Substitutions in a nanobody designed against a Brevundimonas putative head-tail joining protein

The target is a putative head-tail joining protein from Brevundimonas, possibly a single domain of it.

Target sequence: MRLGRLDTFIEIVRNGEIGRDEFNTPIYGEAVVVEAMAERVQQSGREYLAADGVQASRRIVFRTHRQPDIRLTDHVRMDGALLNIREVRPVGRLHMELHTEGAAS

Starting nanobody, numbered sequentially along the chain: EVQLQASGGGLVQPGGSLRLSCAASGIISSILATSWYRQAPGKQREVVATITRLGAIFYQDSVEGRFTISRDMAKNTVYLQMNSLKPEDTAVYFCNAKARLGGTVDYWGQGTQVTVSS

Co-folded model of the target and the binder:
């Protein structure tokens, strides 16, 4: 796609049943459902006023190869930080954008 | 920590082949992805191919179909088989590992020169 700009490693992380114990009881946890290389095509910080003061958040748009079955309840993990997925937007036939938001670090 | 040793570069005619090797040592279990990058004179370093810990493979469009990334788990070595080489593939090639150490940390091997010339 781009001349070497897909160089950011991200994980798509999903909470759910990850196995069962010896009594056939579900064990719930976090699983990596996708590993991908992405380009950061947009990055910004924003502030908003809440009742107890100013809060900050970080918005990042990732562009990557199209991946099936990415859900808005999944998270993107980058550099150990979890980012909420706000939108999954197709880009042509072969690519997609993940519009994410998390706390500013 | 992770140490990377890249090798296998050389001079080859257009249409030829080379295989690059990237041997990893140190805390191998921390590696999330291994990539080959290249940098031609006067250009920015660019990612060429990546293989992730779980086995996902990604290629730059310009090399897909000609280059193959693979690994030997027993030797902790990642290979880049480069076929149908073109003069525009001429660059210094670098091995990179992204490792989890709190956040994600990049480790780089030394470059190996690939020259495609008649």
């Amino acid at each position: 796609m781009r001349l070497g700009r897909l160089d950011t490693f991200i994980e798509i992380v999903r909470n759910g049943e990850i196995g069962r114990d010896e009594f056939n009881t579900p064990i719930y946890g976090e699983a990596v459902v996708v590993e991908a290389m992405a380009e950061r095509v947009q990055q910004s910080g924003r502030e908003y006023l809440a009742a107890d003061g100013v809060q900050a958040s970080r918005r990042i748009v990732f562009r990557t190869h199209r991946q099936p079955d990415i859900r808005l309840t999944d998270h993107v993990r980058m550099d150990g930080a979890l980012l909420n997925i706000r939108e999954v937007r197709p880009v042509g036939r072969l690519h997609m954008e993940l519009h994410t938001e998390g706390a500013a670090s | 920590e992770v140490q990377l040793q890249a090798s296998g570069g050389g001079l080859v005619q257009p249409g030829g082949s080379l295989r690059l090797s990237c041997a990893a040592s140190g805390i191998i279990s921390s590696i999330l992805a291994t990539s080959w990058y290249r940098q031609a004179p006067g250009k920015q370093r660019e990612v060429v191919a990546t293989i992730t810990r779980l086995g996902a493979i990604f290629y730059q469009d310009s090399v897909e179909g000609r280059f193959t990334i693979s690994r030997d788990m027993a030797k902790n070595t990642v290979y880049l088989q480069m076929n149908s080489l073109k003069p525009e593939d001429t660059a210094v090639y670098f091995c990179n590992a992204k490792a989890r150490l709190g956040g994600t940390v990049d480790y780089w091997g030394q470059g190996t020169q690939v020259t495609v010339s008649s």

All structures, and all judgments of whether a substitution strengthens, weakens or maintains binding, are computed rather than measured.

The first variant, K98T, alters a CDR3 lysine that rests against target F9 in the starting design, the initial reference. The predicted effect is strongly negative. The model cannot place the variant reliably, but threonine is probably too short to cover the phenylalanine ring as the lysine's hydrocarbon stem does.

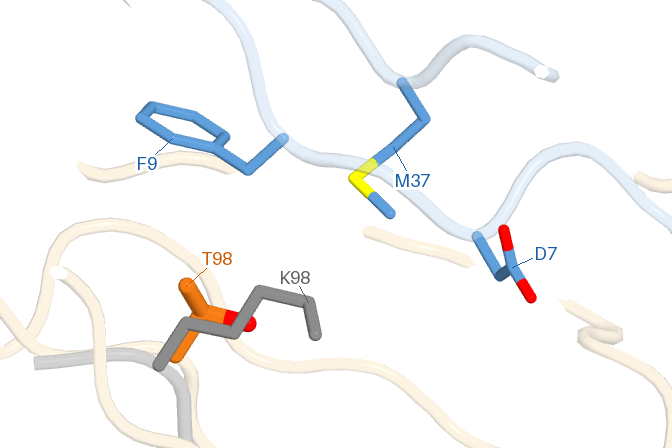
K98T with target D7, F9 and M37; close-ups show the old side chain in gray, the new one in orange and target residues in blue. The close-ups each come from a single predicted structure, whose polar contacts are dashed; the text counts only contacts that most of the models share.

L54T replaces a CDR2 leucine that lies against target E35 and hydrogen-bonds to it through the backbone. This variant is less likely to bind, by the model. Its placement is uncertain. Threonine has the same backbone groups, so the loss may reflect its smaller, more polar side chain.

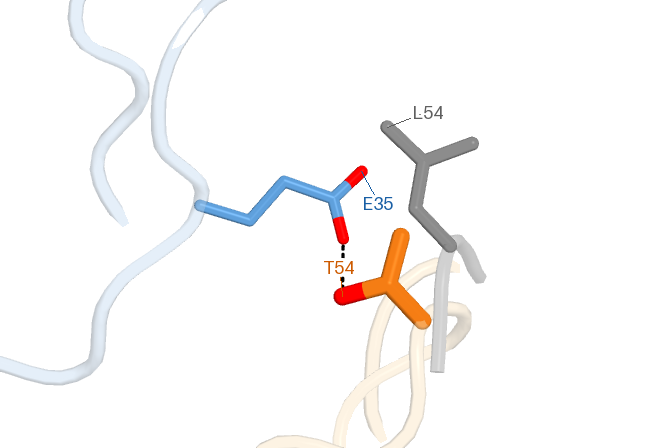
L54T beside target E35.

L54E puts glutamate at the same position next to target E35. It is expected to reduce affinity greatly, and again no dependable complex emerges. Both replacements sacrifice nonpolar surface, and glutamate also brings a negative charge toward E35, which could explain its larger penalty.

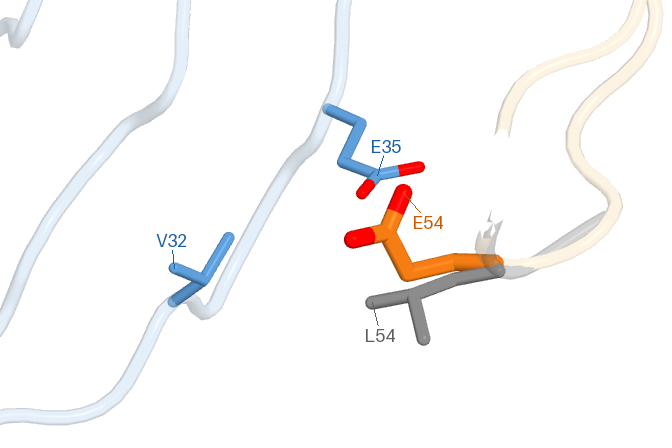
L54E, overlaid on the earlier design's pose, with target V32 and E35.

R100K changes a CDR3 arginine that forms a salt bridge with target E11 while sitting near the positive charge of target R77. The substitution is predicted to be harmless, though it is not adopted. The lysine makes no consistent contact with the target. The salt bridge may be worth little overall because repulsion from R77 offsets it.

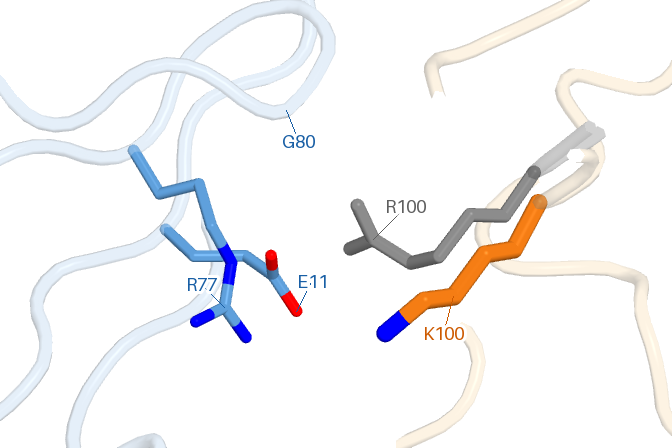
R100K with target E11, R77 and G80.

G103R adds a long, charged side chain to a CDR3 glycine that only grazes target D79 and G80. By the score, the variant is on a par with the reference, which stays in place. The arginine merely brushes D79 and forms no salt bridge, suggesting a peripheral position with room to spare.

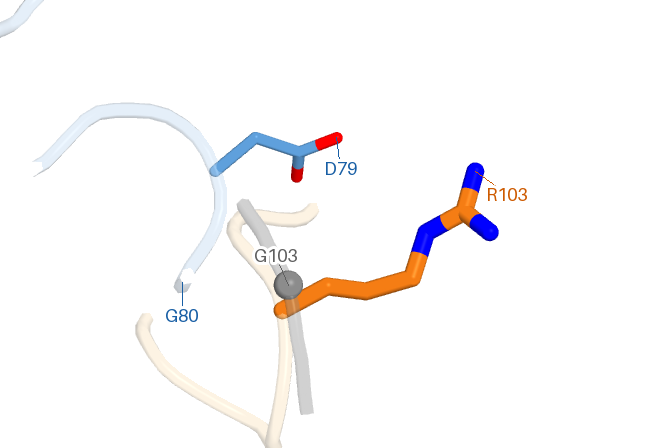
G103R near target D79 and G80.

F58H exchanges the CDR2 phenylalanine that contacts target A36 and M37. The predicted effect is neutral, and phenylalanine is kept. Histidine lies against target M37 and H65 and hydrogen-bonds to the M37 backbone. The new bond plausibly compensates for a smaller, less hydrophobic ring.

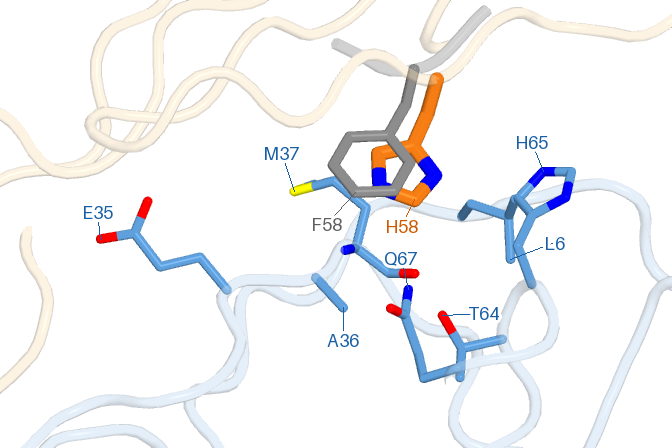
F58H with nearby target residues, including A36, M37 and H65.

S35D modifies a CDR1 serine that has no persistent contact with the target. The variant is far inferior by the score. Its binding geometry is unresolved, and no lost contact accounts for the result. Aspartate might be poorly solvated here or might disturb the nanobody's own fold.

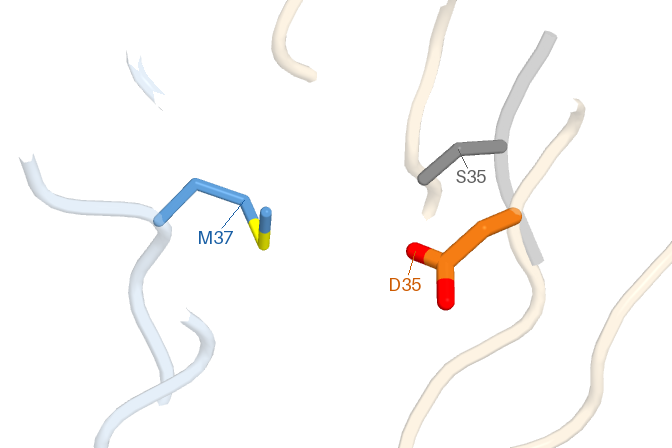
S35D with target M37.

T104Y enlarges a CDR3 threonine that touches target D79. It is expected to enhance affinity and becomes the reference. The nanobody shifts on the target, and the tyrosine contacts target F9, E11, M78 and D79. It hydrogen-bonds to E11 and the R77 backbone, while its own backbone bonds to D79. Elsewhere, binder R53 gains packing against target E35 and binder T52 loses contact with F9. Tyrosine probably suits this mixed surface by offering both a broad ring and a polar tip.

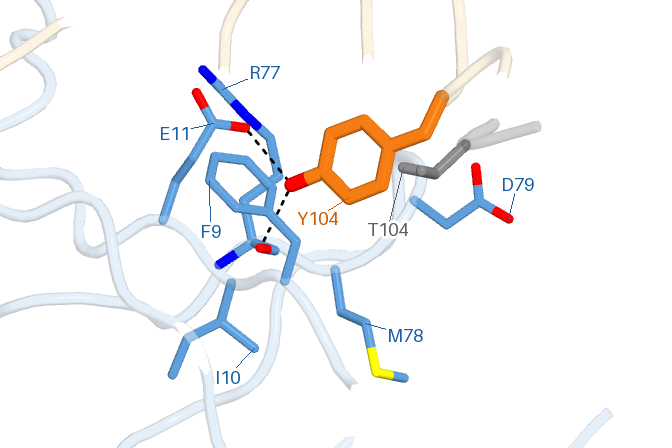
T104Y with target F9, I10, E11, R77, M78 and D79.

F58A removes the CDR2 ring, which in the new reference contacts target L6, A36, M37 and H65. The model finds this variant much less likely to bind and gives it no reliable position. A methyl group presumably leaves this largely nonpolar site unfilled, whereas histidine still supplied a ring.

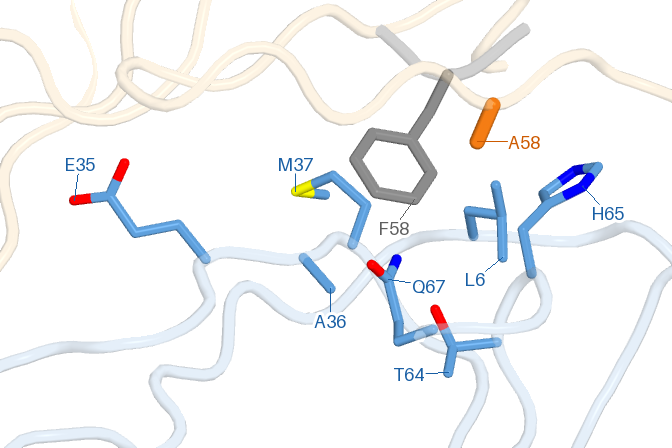
F58A with surrounding target residues, including L6, A36, M37 and H65.

F58Y adds a hydroxyl to the same ring, amid target L6, A36, M37 and H65. The predicted effect is strongly positive, and the reference becomes F58Y+T104Y. Tyrosine retains those contacts, also reaches target M1 and L3, and hydrogen-bonds to the M37 backbone. Binder V47 now meets target L3, binder L54 meets target V34, and binder I57 forms a backbone-to-backbone hydrogen bond with target M1, although binder T52 loses its bond to target E35. Tyrosine appears to combine the packing of phenylalanine with the hydrogen bonding of histidine, and may help settle the target's N-terminus against CDR2.

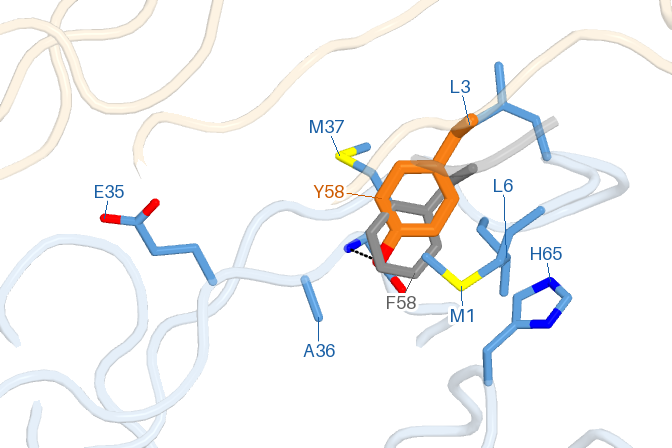
F58Y with target M1, L3, L6, E35, A36, M37 and H65.

Y59M replaces the neighboring CDR2 tyrosine, whose backbone hydrogen-bonds to the backbone of target M1 and L3. It is predicted to be very harmful. Methionine preserves these bonds, so the contacts do not explain the loss. The ring may instead support this segment of the nanobody in a shape suited to pairing.

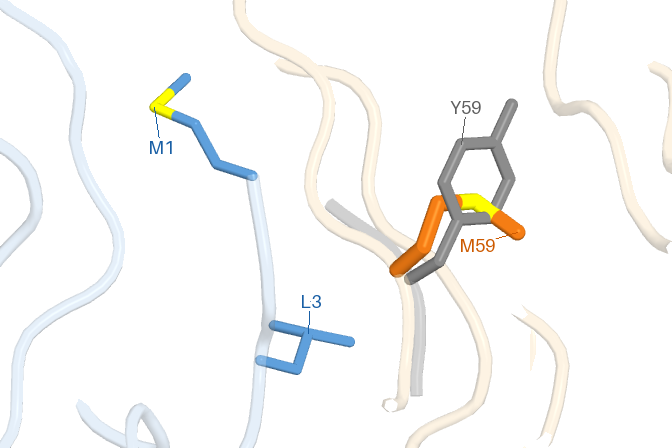
Y59M beside target M1 and L3.

Y104L substitutes the CDR3 tyrosine that contacts target F9, E11, M78 and D79 and hydrogen-bonds to E11, R77 and D79. A large reduction in affinity is expected. The model settles on no clear arrangement for the complex. Leucine lacks both the flat ring and the hydroxyl, so hydrophobic bulk alone seems insufficient here.

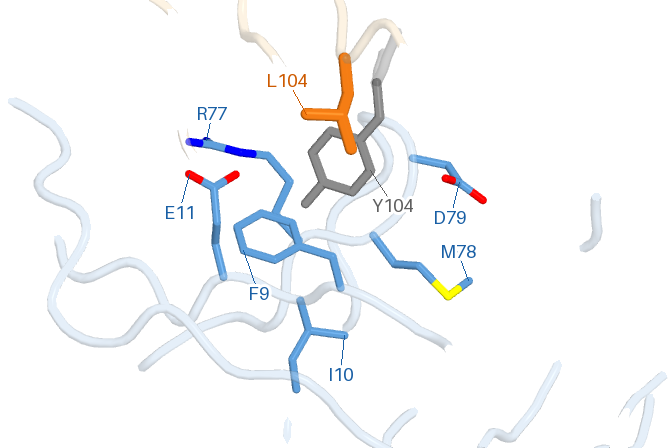
Y104L with target F9, I10, E11, R77, M78 and D79.

R53Y alters a CDR2 arginine that engages target E35 through a salt bridge, close packing and a backbone hydrogen bond. The score places this variant far below the reference. Its docking is uncertain, but a neutral ring cannot pair with the glutamate's charge and may also fit poorly. Unlike the salt bridge at binder R100, this one appears important.

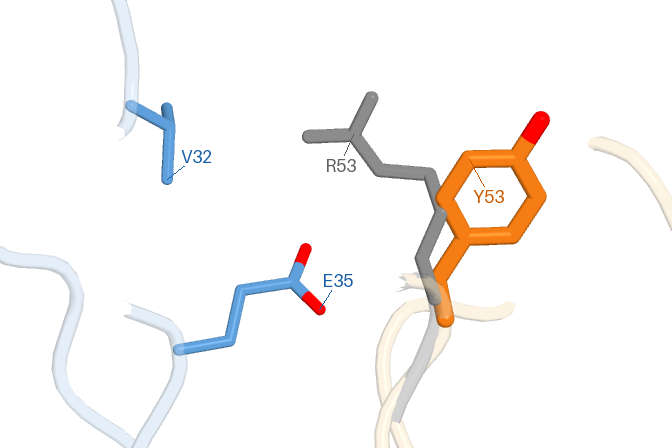
R53Y with target V32 and E35.

T50V swaps a hydroxyl for a methyl group on a CDR2 residue that rests against target M37. The variant is superior by the score, making T50V+F58Y+T104Y the reference. Valine keeps the M37 contact and adds one with target L3. Because the two side chains have nearly the same shape, the gain probably comes from presenting a wholly nonpolar surface to methionine and leucine.

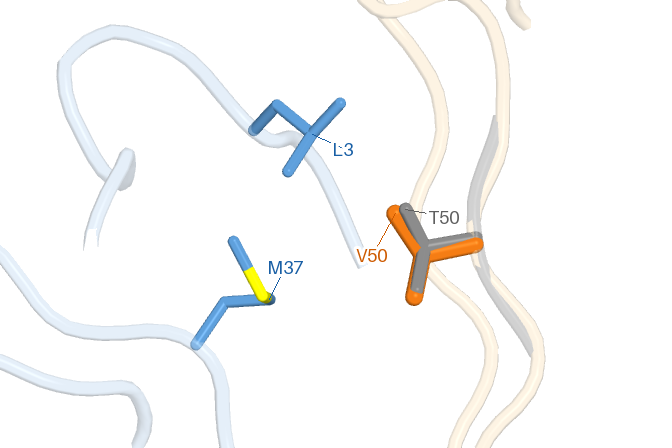
T50V with target L3 and M37.

Y58W enlarges the CDR2 tyrosine that now contacts target M1, L3, L6, A36 and M37 and bonds to the M37 backbone. By the model, binding becomes far less likely. No trustworthy complex is obtained. The double ring is probably too large for a site that accepts phenylalanine, histidine and tyrosine, and it lacks the tyrosine hydroxyl.

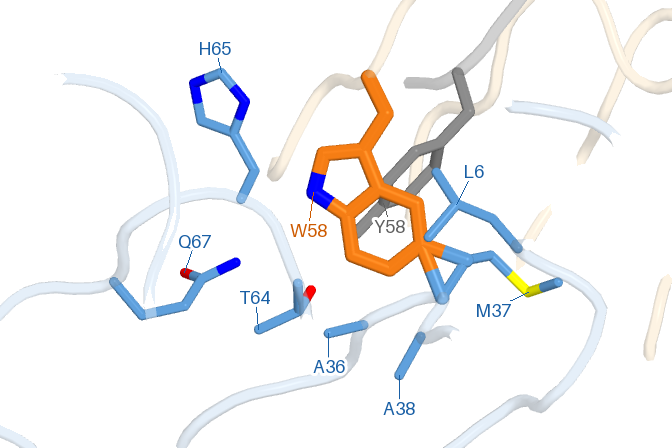
Y58W with nearby target residues, including L6, A36, M37 and H65.

Y58D replaces that same tyrosine, set between the target's N-terminal residues and M37, with a short acid. Its predicted effect is severely negative. The nanobody repositions, with the aspartate touching target L6 and H65 and hydrogen-bonding to H65. Binder V47 moves from target L3 to L6, binder V50 loses L3, and binder I57 loses its backbone bond to target M1. The new polar contact seems unable to make up for the missing ring and the looser hold on the N-terminus.

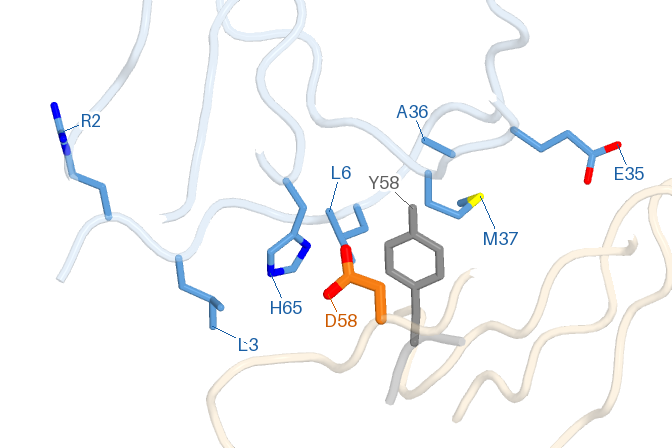
Y58D with target R2, L3, L6, E35, A36, M37 and H65.

Y59F removes only the hydroxyl from the CDR2 tyrosine whose backbone pairs with target M1 and L3. Affinity is expected to stay about the same, and the reference is retained. The pairing persists, and binder D61 gains a hydrogen bond to the backbone of target G4. Taken with Y59M, this suggests that the aromatic ring matters and its hydroxyl does not.

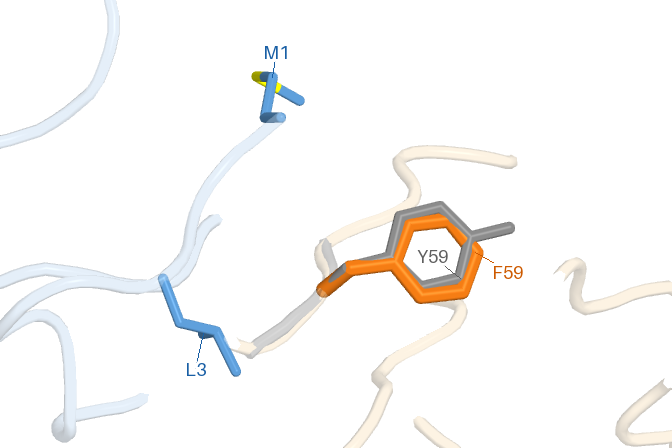
Y59F beside target M1 and L3.

The best design overall is T50V+F58Y+T104Y. It is far superior to the starting nanobody by the score, and its interface is predicted with confidence.

Final sequence: EVQLQASGGGLVQPGGSLRLSCAASGIISSILATSWYRQAPGKQREVVAVITRLGAIYYQDSVEGRFTISRDMAKNTVYLQMNSLKPEDTAVYFCNAKARLGGYVDYWGQGTQVTVSS

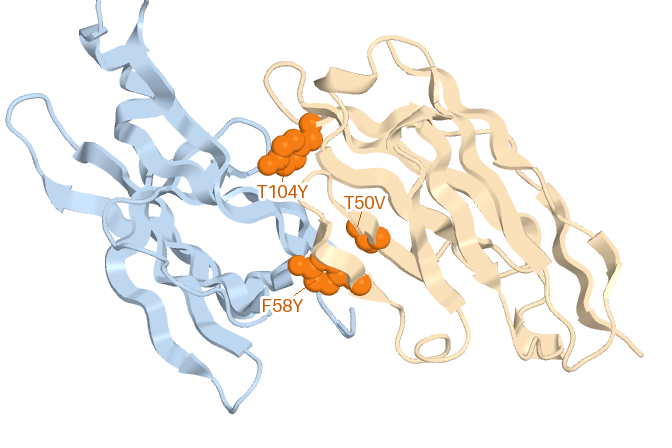
The final complex, with the target in pale blue, the nanobody in pale orange and the side chains that differ from the start as orange spheres.

The predictions favor a binder that covers the nonpolar surface around target L3, L6 and M37. Position 58 does best with tyrosine, which fills the site and bonds to the M37 backbone, and position 50 prefers valine to threonine. The backbone of binder residues 57 and 59 pairs with the target's N-terminus, with an aromatic side chain favored at 59. Nearby, framework V47 contacts target L3 and framework E64 forms a salt bridge with target R2, though neither was varied.

At target E35, the model favors arginine at binder position 53 and leucine at 54. Around target F9, which binder L32 and A33 also touch, it favors the long lysine at 98 and a tyrosine at 104 that can both pack and hydrogen-bond. Positions 100 and 103 tolerate the basic replacements tried, without predicted benefit. The changes to avoid are acids at 35, 54 or 58, threonine at 54 or 98, tyrosine at 53, a very small or oversized side chain at 58, and the exchange of a ring for an aliphatic chain at 59 or 104.